# An antibody Fv against a phenylalanine patch on an IS110-like transposase domain

A phenylalanine on a helix, flanked by serines and an arginine, marked the site in this study. The target was a transposase IS110-like N-terminal domain-containing protein from Bacillota, possibly a single domain of it, and the binder was an antibody Fv. All structures and outcomes were computed rather than measured, with each effect judged by comparing predicted interfaces.

Target sequence: MISVGIDVSKGKSTVCILKPYGEIVSKPFNITHTQKDLSELSSMLFRLNDEVKIVMEATGIYHLPVLTYLQEKGFFVSVINPYLMKSYRNEKSAKSQNRQD

Starting design: VH: DVQLQESGPSLVKPSQTLSLTCSVTGDSISSGYWSWIRKFPGNRLEYMGYVRSIGGAYYNPSLKSRISITRDTSKNQYYLDLNSVTTEDTATYYCANKGFDYWGQGTLVTVSA VL: DIVLTQSPATLSVTPGNSVSLSCRASQSVEDYLHWYQQKSHESPRLLIKAATTRASGIPSRFSGSGSGTDFTLSINSVETEDFGMYFCQQMYDELITFGGGTKLEIK

Numbering runs sequentially along each chain rather than by an antibody scheme. Binder residues are labelled heavy or light, and unlabelled ones are the target's.

At the start, the phenylalanine, F46, was surrounded by heavy Y33 and Y50 and light M91, E94 and I96. The light chain also met R47, while heavy CDR-H2 lay along the stretch from K73 to F76. The starting design served as the initial running best.

## The arginine and the CDR-H2 turn

Trial 1 changed light Y to Q at position 32 and light Y to D at position 92. Both tyrosines had rested against R47, and light Y92 also made a backbone hydrogen bond to it. The variant ranked far lower, and its pose could not be predicted reliably. Aromatic rings suit the flat, charged end of an arginine, and an acid apparently could not make up for losing both.

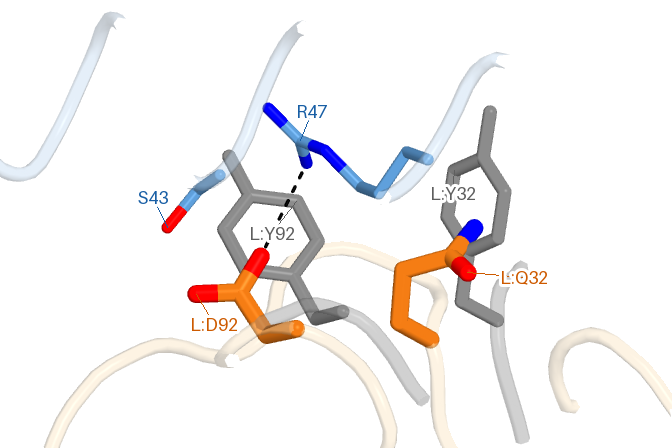
Light Y to Q at position 32 and Y to D at position 92 near target S43 and R47, with old side chains gray, new ones orange and target residues blue. These views use one predicted model apiece and draw its polar contacts as dashes; only those that persist from model to model count as bonds in the text.

Trial 2 made heavy G to S at position 56 and heavy A to K at position 57. The glycine had grazed G74, and the alanine had brushed Q71 through G74. This pair scored far below the running best, with no dependable pose. Larger side chains may have crowded the loop's approach.

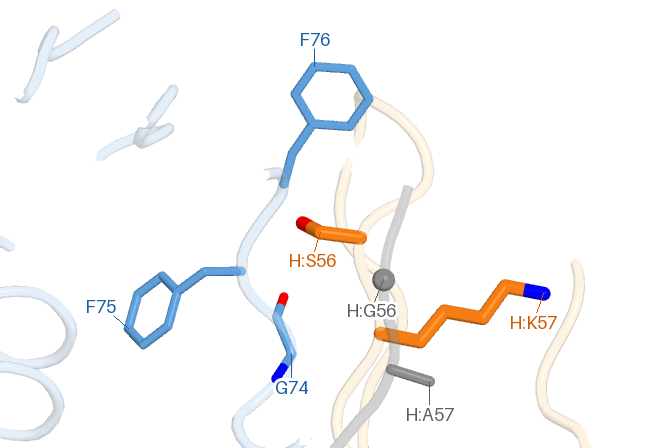
Heavy G to S at position 56 and A to K at position 57, with target G74, F75 and F76.

The same lightly touching residues changed in trial 3, heavy G to F at position 56 and heavy A to D at position 57. The design ranked far worse and its placement was uncertain. Since quite different chemistries had fared alike, size or the glycine's backbone freedom seemed likelier causes than charge.

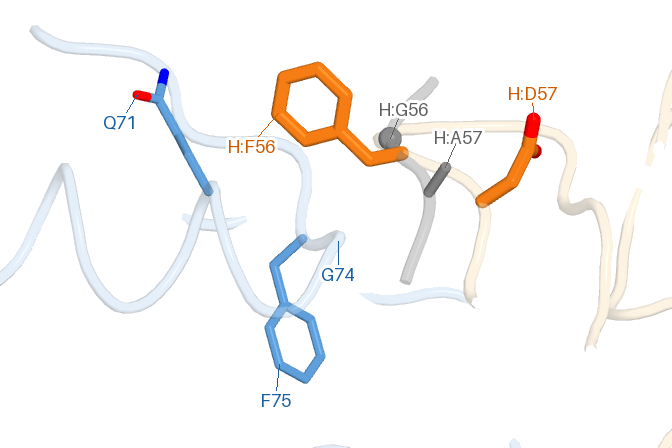
Heavy G to F at position 56 and A to D at position 57, with target Q71, G74 and F75.

## CDR-L3 and the helix face

Trial 4 introduced light M to R at position 91 and light E to P at position 94. The methionine had leaned on F46. The glutamate had hydrogen-bonded to S42 and S43 and touched F46 and K73. The variant ranked higher and became the running best. Light P94 sat against F46, light R91 only skimmed F46 and R47, and light D93 gained a hydrogen bond to S43. Proline may have stiffened the loop while offering the phenyl ring a nonpolar face, though neither mutation was tested alone.

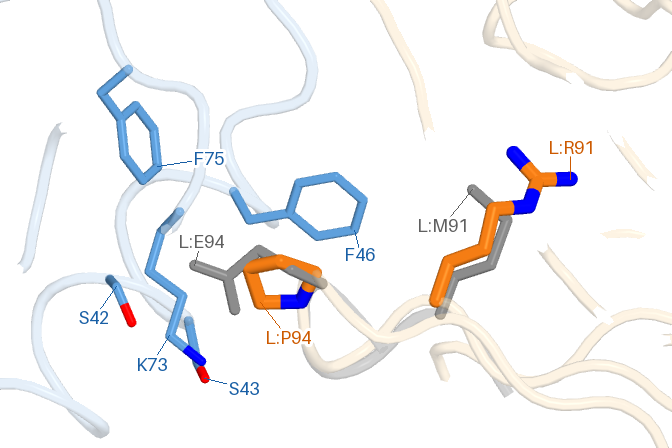
Light M to R at position 91 and E to P at position 94, with target S42, S43, F46, K73 and F75.

In trial 5, heavy A to L at position 57 accompanied light Y to R at position 92. The alanine had lightly touched Q71, E72 and G74, and the tyrosine had held R47. The result ranked far lower, without a trustworthy pose. The new arginine might have repelled R47, or the leucine might have lacked room.

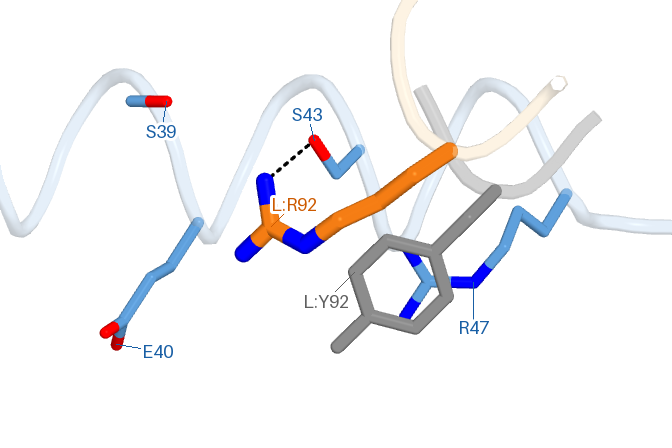
Light Y to R at position 92, with target S39, E40, S43 and R47.

Trial 6 paired heavy I to S at position 54, which had contacted F76, with light P to E at position 94, which had contacted F46. It scored below the running best. The serine still reached F76 and the restored glutamate hydrogen-bonded to S42, but heavy K64 lost its salt bridge with E72. Both mutations put polar groups beside phenylalanines, a plausible cost.

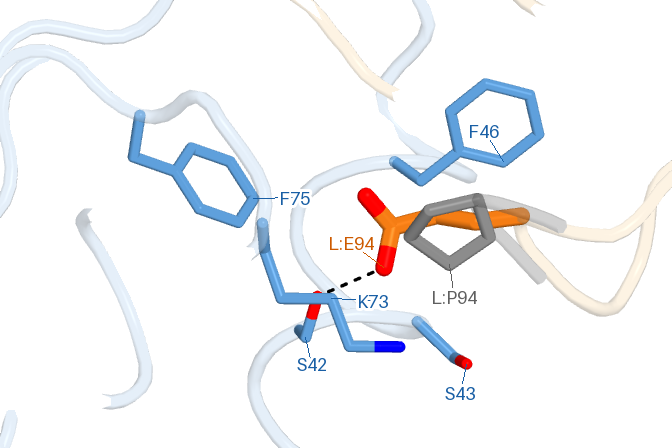
Light P to E at position 94, with target S42, S43, F46, K73 and F75.

## CDR-H2 and the stretch around G74

Trial 7 combined heavy S to T at position 30 with heavy G to I at position 55. The serine had just reached E51, and the glycine had skimmed G74 and F76. The design ranked far worse. The threonine kept its faint contact, but the isoleucine found no stable partner. Heavy R52 lost its hydrogen bond to the G74 backbone and heavy I54 left F76, suggesting that a branched residue had displaced the loop.

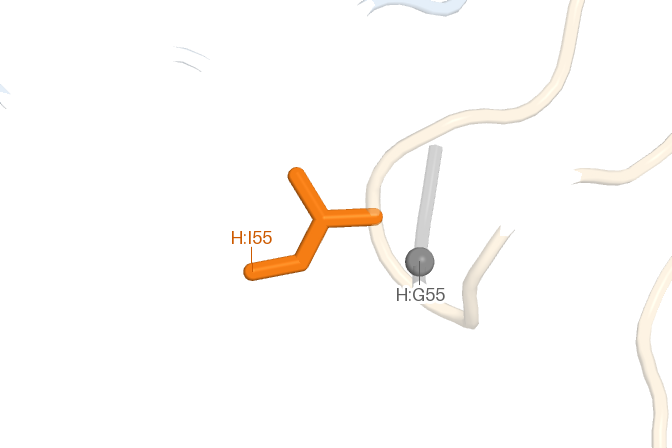
Heavy G to I at position 55, with the old binder laid onto the new pose and no target residue close enough to be drawn.

Trial 8 brought heavy Y to N at position 50 and heavy G to T at position 55. The tyrosine had touched F46 and G74 and hydrogen-bonded to the K73 backbone, while the glycine had grazed G74 and F76. The variant scored far below the running best, and no pose was convincing. Asparagine was probably too short to span those partners, and threonine may have strained the turn.

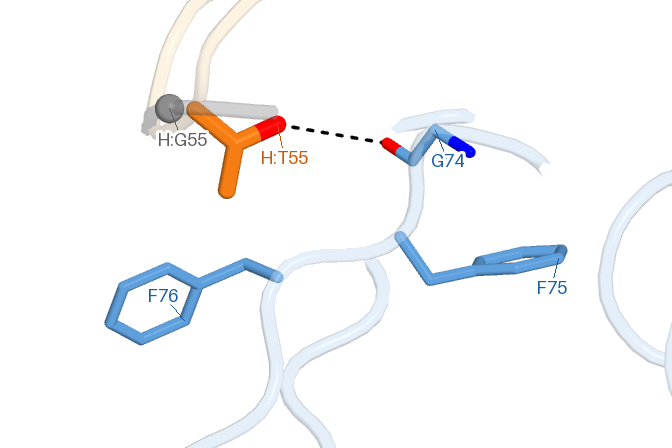
Heavy G to T at position 55, with target G74, F75 and F76.

Trial 9 changed heavy G to D at position 56, at the edge of G74, and heavy Y to L at position 58, whose ring had lain against K73. It ranked far lower, with the complex left uncertain. Losing either the glycine's flexibility or the flat surface under the lysine could have been responsible.

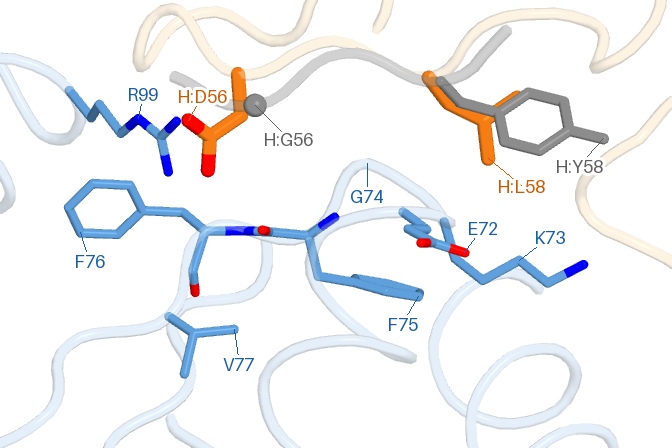
Heavy G to D at position 56 and Y to L at position 58, with target residues including E72, K73 and G74.

## The tyrosines facing K73 and R47

Trial 10 made heavy Y to K at position 50 and light Y to W at position 92. The former tyrosine had linked F46, G74 and the K73 backbone, and the latter had met R47. The pair ranked far worse and yielded no reliable pose. Lysine would have brought a charge beside F46 and K73, and tryptophan may have been too bulky.

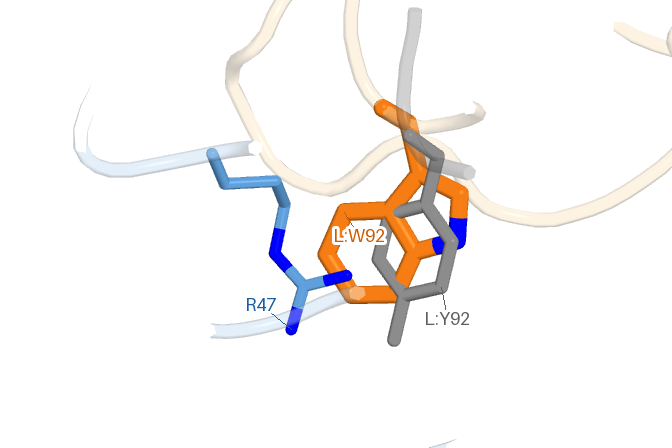
Light Y to W at position 92, with target R47.

Light Y to W at position 92 returned in trial 11, now with heavy Y to N at position 58. These rings had supported R47 and K73, respectively. The design scored far below the running best, again without a settled placement. The shared tryptophan was a suspect, but each of its trials had also removed a heavy-chain tyrosine.

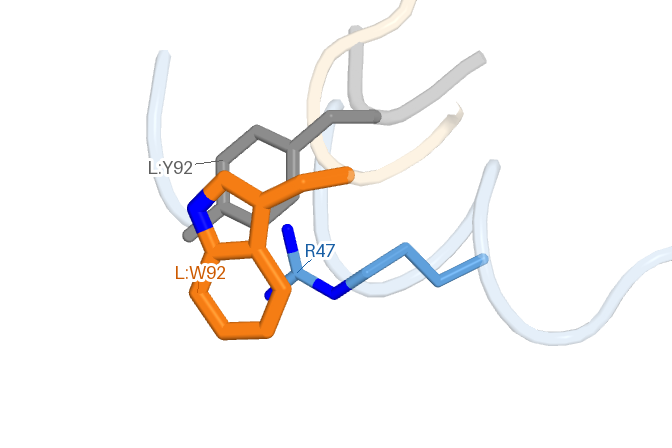
Light Y to W at position 92 beside target R47.

Trial 12 joined heavy I to F at position 54, next to F76, with heavy Y to E at position 58, next to K73. The variant ranked lower. The phenylalanine touched K53 and F76, and the glutamate formed a salt bridge with K73. Heavy Y33 gained a hydrogen bond to N49, and heavy R52 settled against G74. However, heavy Y50 lost its bond to the K73 backbone and heavy K64 its salt bridge with E72, so the new contacts apparently did not repay the old.

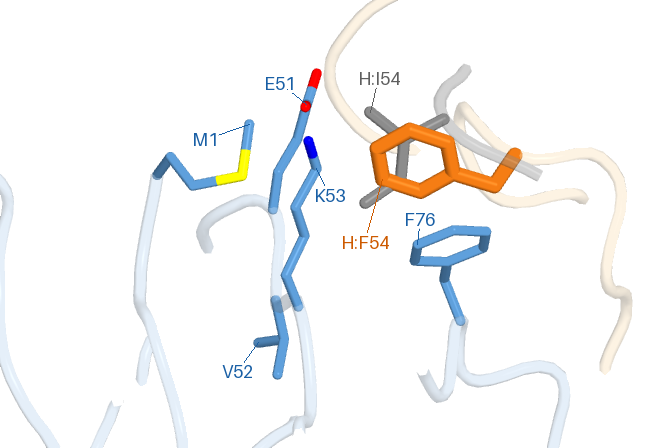
Heavy I to F at position 54, with target M1, E51, V52, K53 and F76.

## F76 and the heavy-chain rim

Trial 13 made heavy I to L at position 54, against F76, and light E to S at position 30, which had no lasting target contact. The design ranked better and became the running best. The leucine stayed on F76, the serine remained clear of the target, and heavy R52 traded its hydrogen bond to G74 for simple packing. Leucine's shape may have fitted better, but the contacts did not clearly explain the gain.

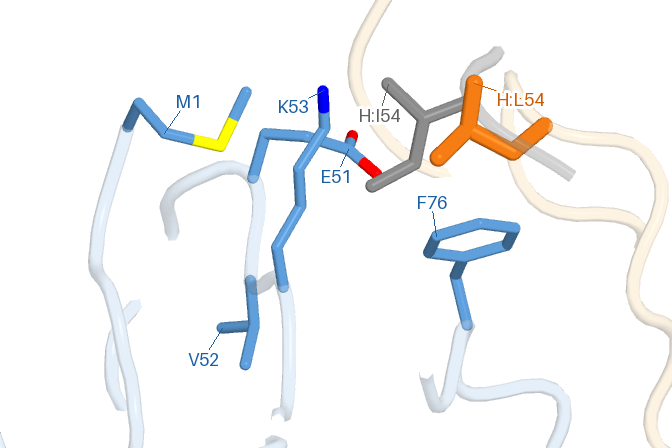
Heavy I to L at position 54, with target M1, E51, V52, K53 and F76.

Trial 14 changed heavy Y to S at position 33, which had flanked F46, and heavy A to D at position 57, which had brushed Q71 through G74. It ranked far lower. The serine made no consistent contact and the aspartate only grazed E72 through G74, although heavy L54 reached M1. Uncovering F46 probably hurt, as might placing an acid near E72.

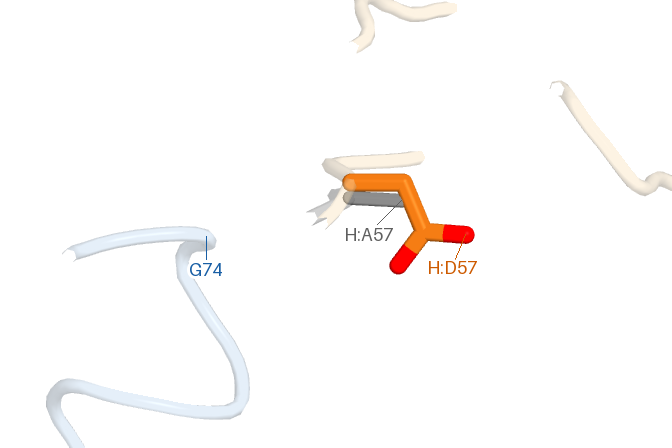
Heavy A to D at position 57, with target G74.

## The third loops and their neighbours

Trial 15 introduced heavy G to N at position 99 and light D to V at position 93. The glycine had lacked a steady partner, and the aspartate had hydrogen-bonded to S43. The variant scored above the running best and replaced it. Heavy N99 hydrogen-bonded to N49, while light V93 rested against S43. Either the new bond or the removal of a charge from the helix face could have helped.

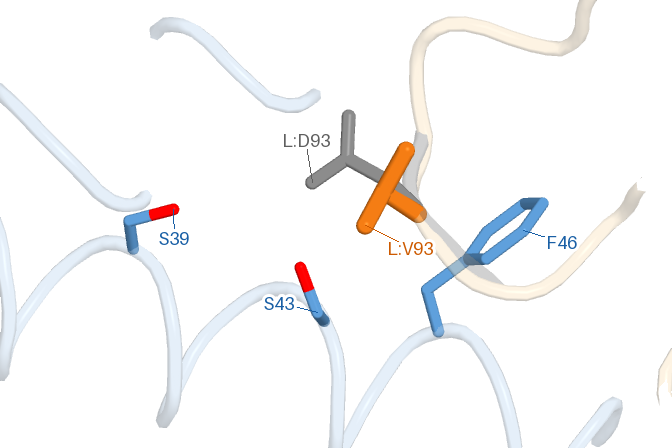
Light D to V at position 93, with target S39, S43 and F46.

Trial 16 paired light Y to E at position 32, against R47, with light P to W at position 94, against S43 and F46. The design ranked far worse, and its pose was unreliable. As in trial 1, an acid offered to R47 did not rescue the loss of a ring, though the large tryptophan may also have disrupted CDR-L3.

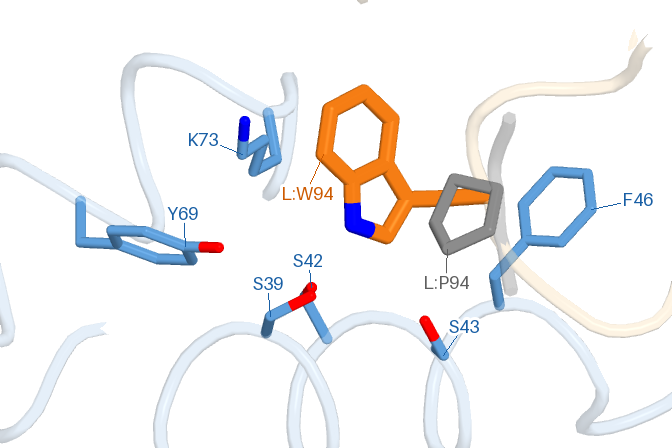
Light P to W at position 94, with target residues including S42, S43, F46 and K73.

Trial 17 combined heavy G to D at position 56, which had skimmed G74, with light Y to F at position 32, which had met R47. It scored far below the running best, with no credible placement. Phenylalanine preserved the ring, so suspicion fell mainly on the lost glycine, although the tyrosine's hydroxyl might also have mattered.

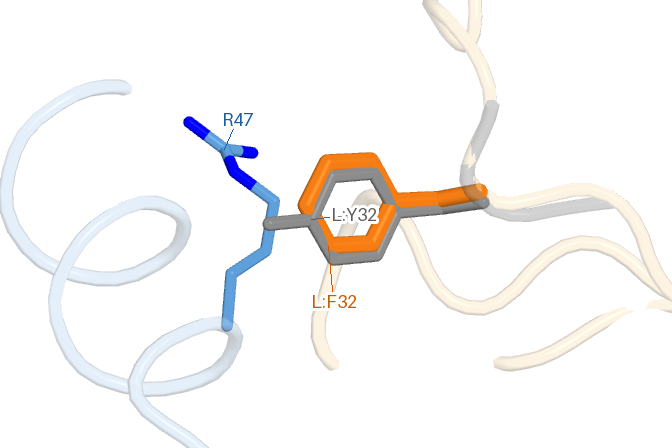
Light Y to F at position 32, with target R47.

Trial 18 made heavy Y to L at position 50 and heavy K to Y at position 98. The tyrosine had touched F46 and bonded to the K73 backbone, and the lysine had lain along N49 and bonded to its backbone. The variant ranked far lower and could not be placed with confidence. Leucine could not supply the first bond, and tyrosine was probably ill shaped for the second.

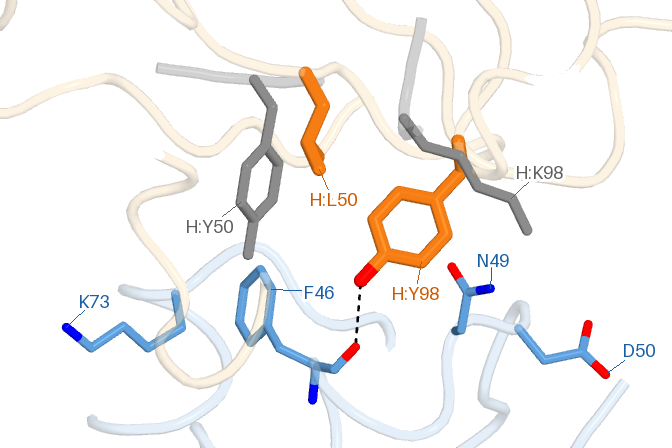
Heavy Y to L at position 50 and K to Y at position 98, with target F46, N49, D50 and K73.

## The whole interface

The best design was that of trial 15, which ranked far higher than the start and had a confidently predicted interface. It carried heavy L54 and N99 and light S30, R91, V93 and P94.

Final design: VH: DVQLQESGPSLVKPSQTLSLTCSVTGDSISSGYWSWIRKFPGNRLEYMGYVRSLGGAYYNPSLKSRISITRDTSKNQYYLDLNSVTTEDTATYYCANKNFDYWGQGTLVTVSA VL: DIVLTQSPATLSVTPGNSVSLSCRASQSVSDYLHWYQQKSHESPRLLIKAATTRASGIPSRFSGSGSGTDFTLSINSVETEDFGMYFCQQRYVPLITFGGGTKLEIK

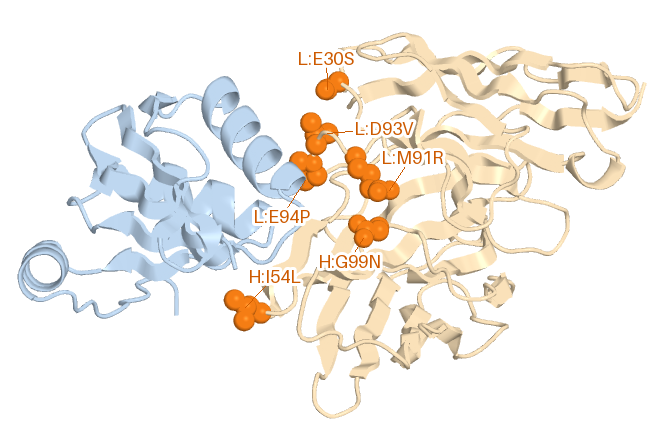
The final complex, with the target pale blue, the binder pale orange and side chains that differ from the start as orange spheres.

Mutations always came in pairs, so preferences at single positions remained inferences. The predictions favored enclosing F46 with aromatic and compact nonpolar side chains: heavy Y33 and Y50, and light P94 and I96. They favored tyrosines against the target's long basic residues, with light Y32 and Y92 at R47 and heavy Y58 at K73. Medium aliphatic residues suited the edges, with heavy L54 at K53 and F76 and light V93 at S43.

The preferred polar anchors were heavy S53 to E51, heavy K64 to E72, heavy K98 and N99 to N49, and heavy Y50 to the K73 backbone, while heavy R52 covered G74 and F75. The predictions argued against replacing the interface tyrosines, even with acids able to form salt bridges, and against enlarging heavy G55, G56 or A57, where the loop passed close to the target.